The target is a bacterial BrnT family toxin: MKIEYDSDKNKWNIDNRNLSFEQAADLDWSTAQIIEDVRKDYPETRFVATIYLHKRLHILCFTPVHGGIRVISFRKANSREVKRYEQATIDR

The starting design is a 64-residue minibinder: QRVSASRRRAFQVAYRSGAAQEVINALKAQIIEELRREYGGRVDVERLEAMSDEEFARLLERLQ

Computed backbone of the complex, before any changes:
């Protein structure tokens, strides 16, 4: 899939989190739990995925684009987010 | 059905945008699981999974 992003935001994320937005191409979407981000009235629809990259759960904020996604933010999940994800899976 | 409405809208946006198929598939799978959880054995999961994206989008419009 196509991965779009703001180059300055990607540079910040590499420098501060050791995580390139390009790595979103390796996300396991079969593990995704996706919700709409309604925290603000954004000009475009934004989603938050709780999703695995390899063996570690991450939080991806993105918007759909033709043939791919535009990455807005990308980071590892914290322990509270991991517990929430695991609880949602169990409640199935 | 608060969560279902949000997920239905997310699927429609992703489908209409021509988003990556993996994203569309993930949203469809989440909606199907939610329907299965809510309606149990009355949901034909195999039929829902076999629908095209267009057929599934139309189904979601009728559920609103």
């Amino acid at each position: 899939m196509k991965i779009e992003y703001d180059s300055d935001k990607n540079k910040w994320n590499i420098d501060n989190r050791n995580l390139s937005f390009e790595q979103a191409a390796d996300l396991d979407w079969s593990t995704a739990q996706i919700i709409e981000d309604v925290r603000k009235d954004y000009p475009e629809t934004r989603f938050v995925a709780t999703i695995y990259l390899h063996k570690r759960l991450h939080i991806l904020c993105f918007t759909p684009v033709h043939g791919g996604i535009r990455v807005i933010s990308f980071r590892k999940a914290n322990s509270r987010e991991v517990k929430r994800y695991e609880q949602a899976t169990i409640d199935r | 059905q608060r969560v279902s409405a949000s997920r239905r809208r997310a699927f429609q946006v992703a489908y209409r945008s021509g988003a990556a198929q993996e994203v569309i598939n993930a949203l469809k799978a989440q909606i199907i699981e939610e329907l299965r959880r809510e309606y149990g054995g009355r949901v034909d999961v195999e039929r829902l999974e076999a629908m095209s994206d267009e057929e599934f989008a139309r189904l979601l419009e009728r559920l609103q």

The site centres on the target's hydrophobic W29, I34, F47 and F62, bordered by its P64 to G68 loop and the charged E36 and R92. The binder covers it with two helices and their connecting loop. All structures and binding outcomes here are computed rather than measured, and may be mistaken. Each step mutates the best binder so far, called the reference.

Step 1 makes E33D and E38R in the second helix. E33 rests against target R92, while E38 has no lasting contact. By the model's reckoning, the variant is a stronger binder, and it becomes the reference. D33 forms a salt bridge with R92, the likely benefit, although binder R7 loses its hydrogen bond to the target's I34 backbone.

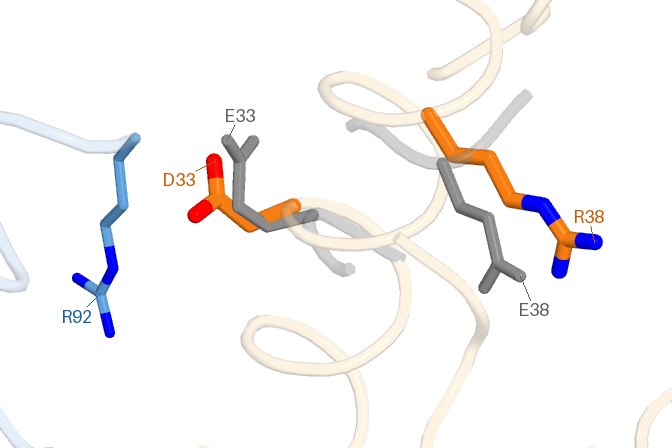
E33D and E38R with target R92, showing old side chains in gray, new ones in orange and target residues in blue. Dashes in these pictures mark polar contacts in a single prediction; the text counts only contacts that most of the models share.

Step 2 tries L27F and Q30A. Both old residues touch target I34, and Q30 also hydrogen-bonds to its backbone and meets target Q33. Carrying these mutations, the binder is expected to attach less firmly. F27 reaches target F47 and F62, but binder V23 loses F62 and A30 holds nothing, so the losses probably outweigh the added ring.

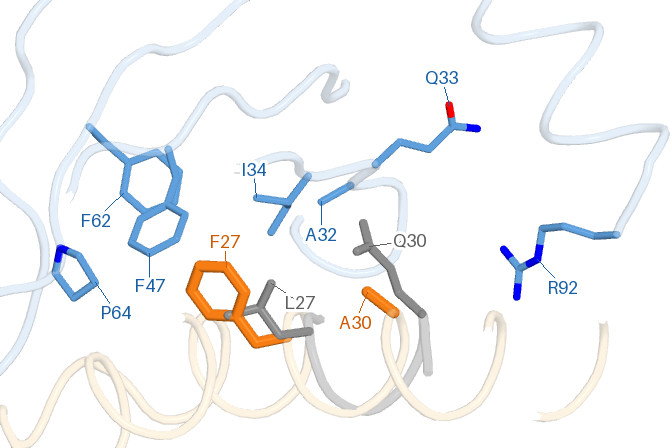
L27F and Q30A amid target Q33, I34, F47 and F62.

Step 3 pairs A20L with A26F. A20, in the loop, lies against target M1 and G68, while A26 grazes target W29, A32 and I34. Of the two designs, the reference is predicted to bind far better. The variant cannot be placed reliably, perhaps because one or both larger side chains lack room.

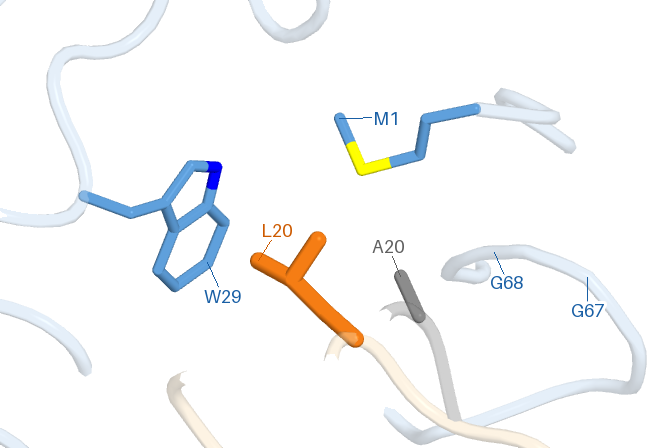
A20L beside target M1, W29, G67 and G68.

Step 4 makes V13L and R36A. V13, in the first helix, sits on target T45 and F47, and R36 brushes target R92. For this binder, the pair hinders predicted binding. L13 keeps the same partners, A36 has none, and binder S17 leaves target P64. The longer leucine may nudge the helix outward.

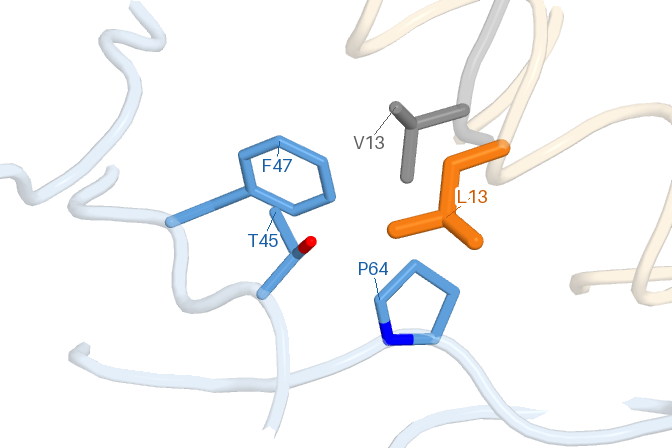
V13L with target T45, F47 and P64.

Step 5 brings R9K and Q30E. R9 forms a salt bridge with target E36, and Q30 holds target Q33 and I34. The computed verdict on binding: worsened. K9 keeps the bridge, and E30 keeps the backbone hydrogen bond while adding a bridge to target R92. E30 no longer packs against I34, but the contacts offer no clear explanation.

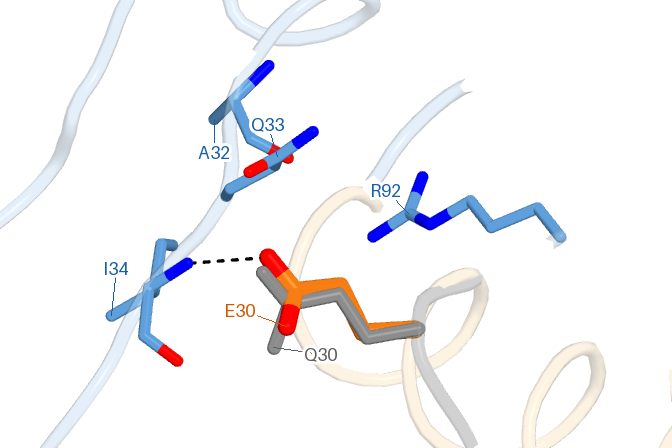
Q30E near target Q33, I34 and R92.

Step 6 introduces G18Y and L27Y. The loop's G18 shares a backbone hydrogen bond with target G67, and L27 leans on target I34. The model rates this variant a far weaker binder. Y18 keeps the bond and meets target H66, Y27 adds target F47, and binder V23 again loses target F62. The loop may need glycine's backbone freedom, or a ring at 27 may crowd V23.

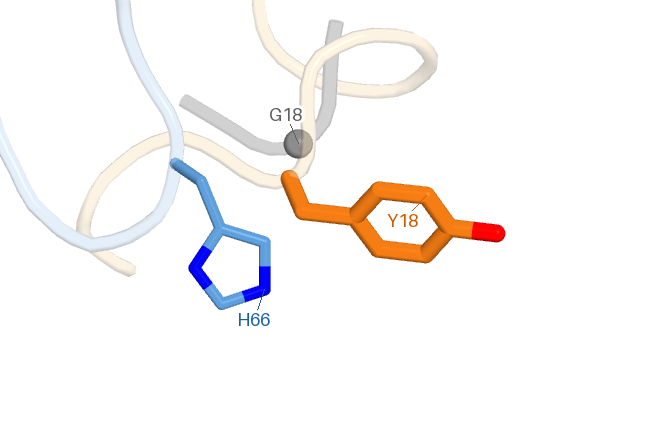
G18Y next to target H66.

Step 7 combines E22W and V23I early in the second helix. E22 touches target M1 and W29, and V23 touches target W29 and F62. With both mutations, the binder is predicted to hold far less firmly. No dependable bound arrangement emerges, so crowding around W29 is only a guess.

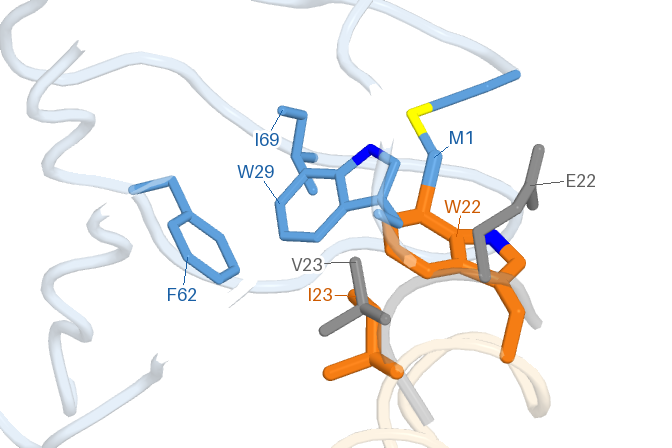
E22W and V23I with target M1, W29, F62 and I69.

Step 8 tries G18V and R37E. G18 bonds to the backbone of target G67, while R37 skims target D91 and R92. Between reference and variant, the better modelled binder is the reference. V18 keeps the bond and adds target H66, and E37 stays marginal. Branched valine may strain a turn that suits glycine, though the charge reversal could also matter.

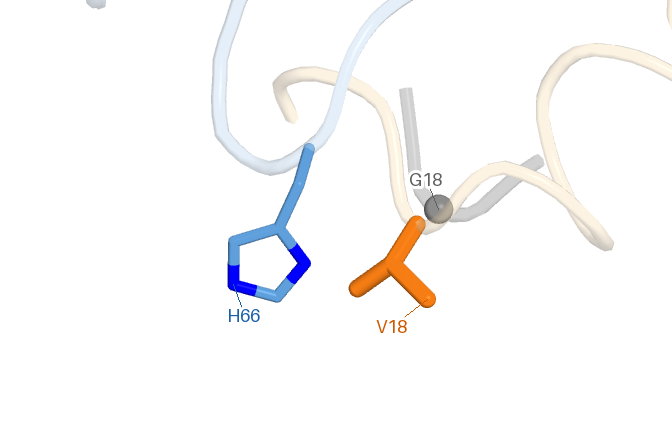
G18V alongside target H66.

Step 9 makes A20V and E22W. Both old residues touch target M1, with A20 also on target G68 and E22 on target W29. The pair is predicted to hinder binding severely. The model finds no trustworthy placement, which may again reflect too much bulk near the loop.

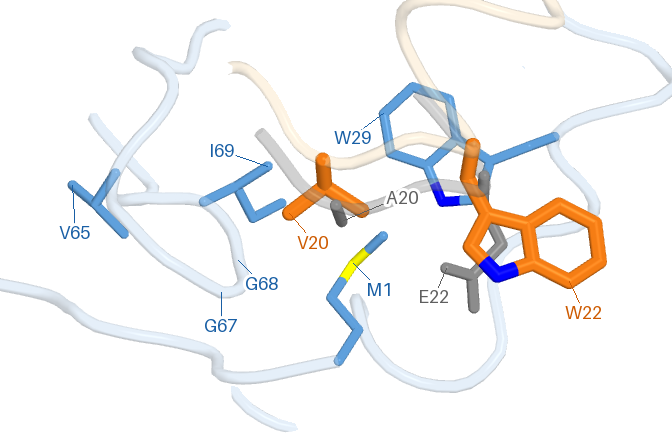
A20V and E22W among target M1, W29, G67 and G68.

Step 10 pairs E22L with D33P. E22 lies on target M1 and W29, and D33 bridges to target R92. The verdict on predicted binding: much worsened. L22 retains its partners, but P33 loses R92 and binder S17 slips off target P64. Proline is the likelier culprit, since it removes the charge and tends to break helices.

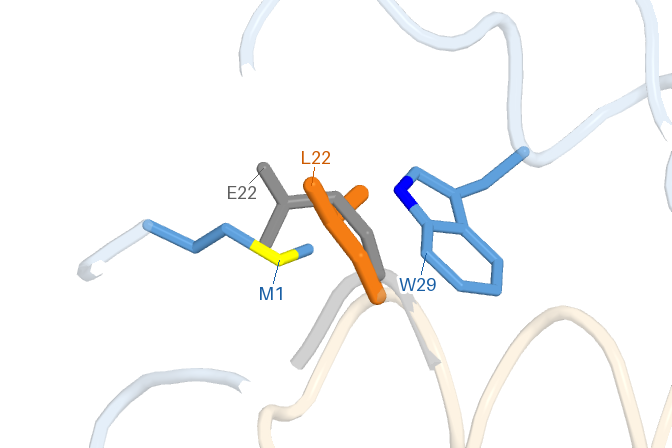
E22L with target M1 and W29.

Step 11 brings A10M and A19V. A10, in the first helix, touches target F47, and A19 touches target P64. By the model's estimate, the variant is a far stronger binder, and it becomes the reference. M10 spreads across target I34, I35, E36 and F47, while V19 stays on P64. Binder A14 and L27 also gain F47, and binder S6 hydrogen-bonds to E36. Flexible methionine plausibly fills space that alanine left empty.

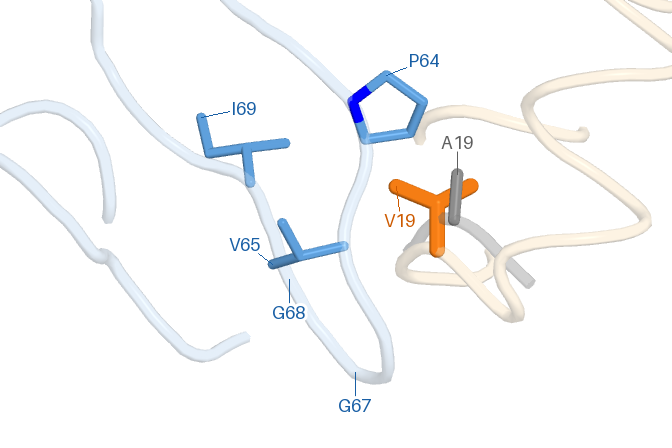
A19V beside target P64, V65, G67, G68 and I69.

Step 12 tries G18Q and Q30D, replacing residues that hydrogen-bond to the target backbone at G67 and I34. So mutated, the binder is expected to grip less firmly. Q18 adds a hydrogen bond to target H66, but binder S17 loses its backbone bond there. D30 only grazes I34, probably because aspartate lacks glutamine's reach and its side-chain hydrogen-bond donor.

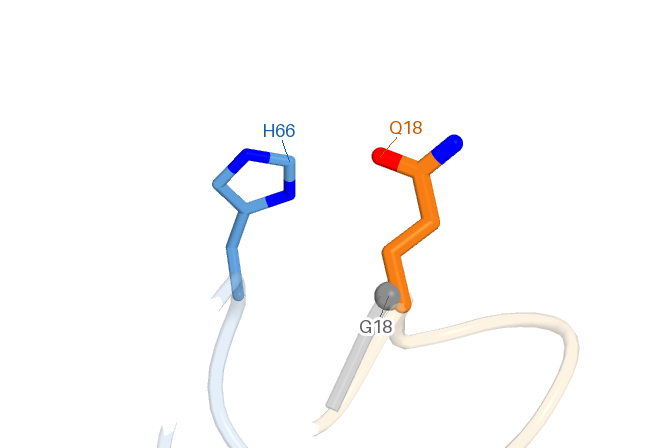
G18Q with target H66.

Step 13 makes Q1M and V19A. The binder's terminal Q1 has no stable contact, and V19 sits on target P64. Of the two designs, the variant is the better predicted binder and becomes the reference. The new methionine stays free, A19 keeps P64, and binder A14 shifts from target F47 to P64. Alanine seems to fit the loop better, which points to A10M as the source of the gain in step 11.

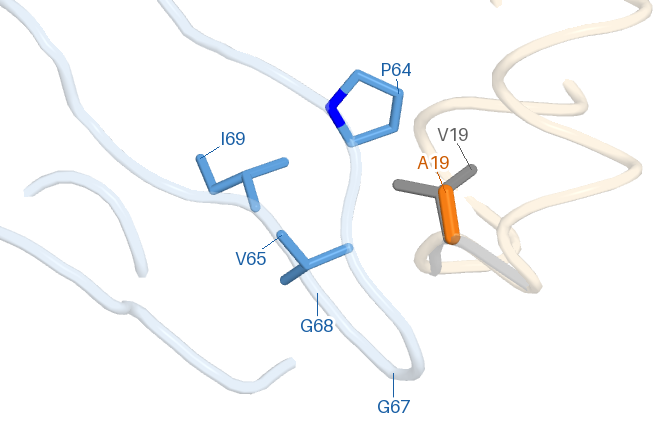
V19A beside target P64, V65, G67, G68 and I69.

Step 14 combines A14V and A20T, replacing alanines that touch target P64 and target M1. In the model, the pair hinders binding. V14 adds target F47 and T20 adds target G67, yet binder A19, E22 and V23 lose target P64, M1 and F62, respectively. The larger side chains may prop the surfaces apart.

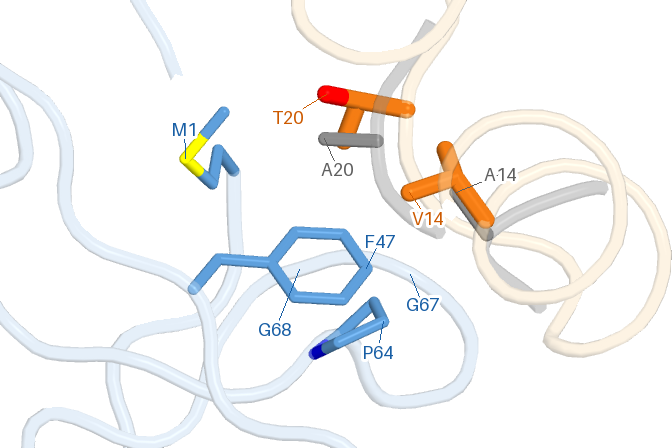
A14V and A20T with target M1, F47, P64 and G67.

Step 15 introduces A14D and Q30R. A14 rests on target P64, and Q30 engages target Q33 and I34. The computed binding verdict: sharply worsened. The variant has no reliable docked position. Burying aspartate on a nonpolar patch could be costly, as could bringing arginine near target R92.

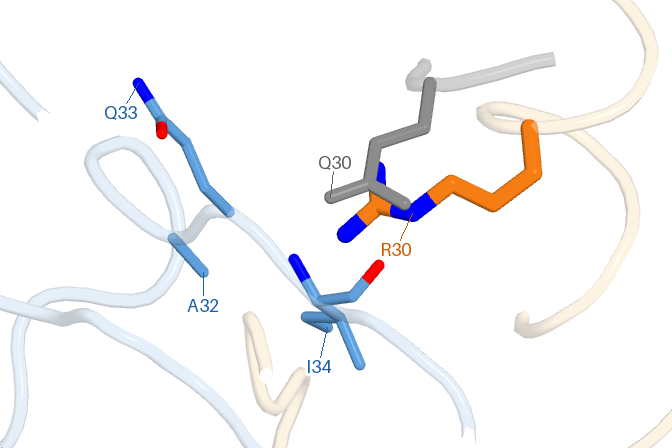
Q30R, drawn in the reference's pose, with target A32, Q33 and I34.

Step 16 tries L27S and D33E. L27 covers target I34 and F47, and D33 pairs with target R92. The model judges the variant a weaker binder. S27 loses contact, E33 touches R92 without a salt bridge, and binder M10 trades target I35 and E36 for F62. Lost hydrophobic cover and the missing bridge may both contribute.

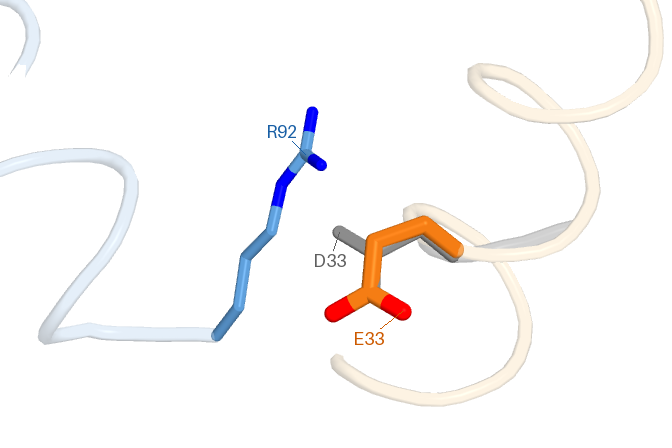
D33E next to target R92.

Step 17 makes E22V and A26M. E22 touches target M1 and W29, while A26 skims target W29, A32 and I34. Carrying both, the binder is predicted to attach about as firmly, and the reference stays. V22 keeps only W29, M26 settles on target S30 and I34, and binder Q30 leaves target Q33. Gains and losses may cancel.

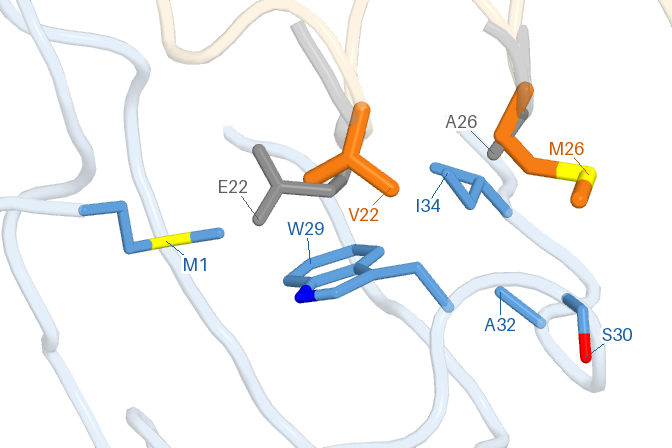
E22V and A26M among target M1, W29, S30 and I34.

Step 18 pairs G18H with A19Q. G18 bonds to target G67, and A19 lies on target P64. Of the two designs, the reference is expected to bind better. Both contacts persist and H18 adds target H66, but binder A14 loses P64 and binder S17 loses its backbone bond to H66. Larger residues probably distort the loop's fit.

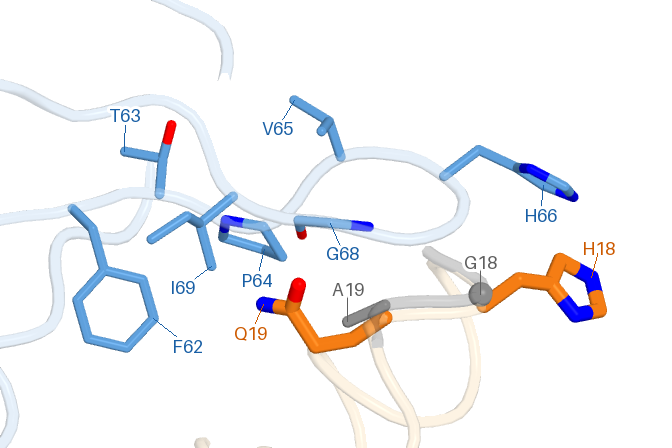
G18H and A19Q with target F62, P64, V65 and H66.

The best design comes from step 13. It carries Q1M, A10M, E33D and E38R and is predicted to bind far better than the start: MRVSASRRRMFQVAYRSGAAQEVINALKAQIIDELRRRYGGRVDVERLEAMSDEEFARLLERLQ

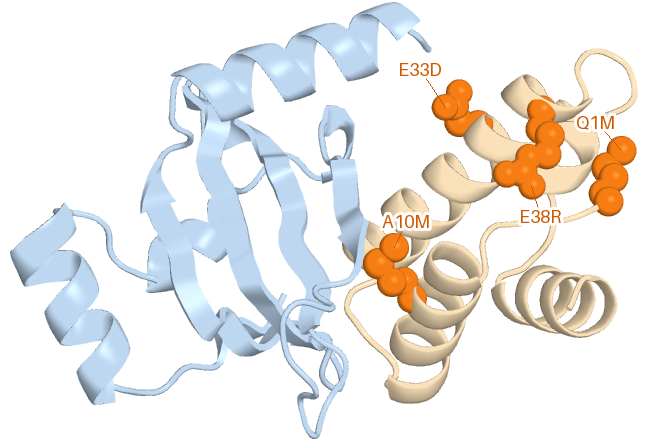
The final complex, with the target pale blue, the binder pale orange and side chains that differ from the start as orange spheres.

Because mutations came in pairs, lessons about single positions are inferences. The predictions favor a hydrophobic centre: methionine at binder position 10 and leucine at 27 over target I34 and F47, with valine at 13 on target T45 and F47 and valine at 23 on target W29 and F62. Around it, they favor binder S6 and R9 facing target E36, glutamine at 30 bonding to the target's I34 backbone, and aspartate at 33 pairing with target R92. Binder positions 1 and 38 make no lasting contact.

Near the target's P64 to G68 loop, the predictions favor small residues, with glycine at binder position 18 and alanine at 14, 19 and 20, which probably let the backbones meet. They argue against bulk there, even when it adds contacts, and against tryptophan at 22, a ring or serine at 27, replacing Q30, or proline at 33.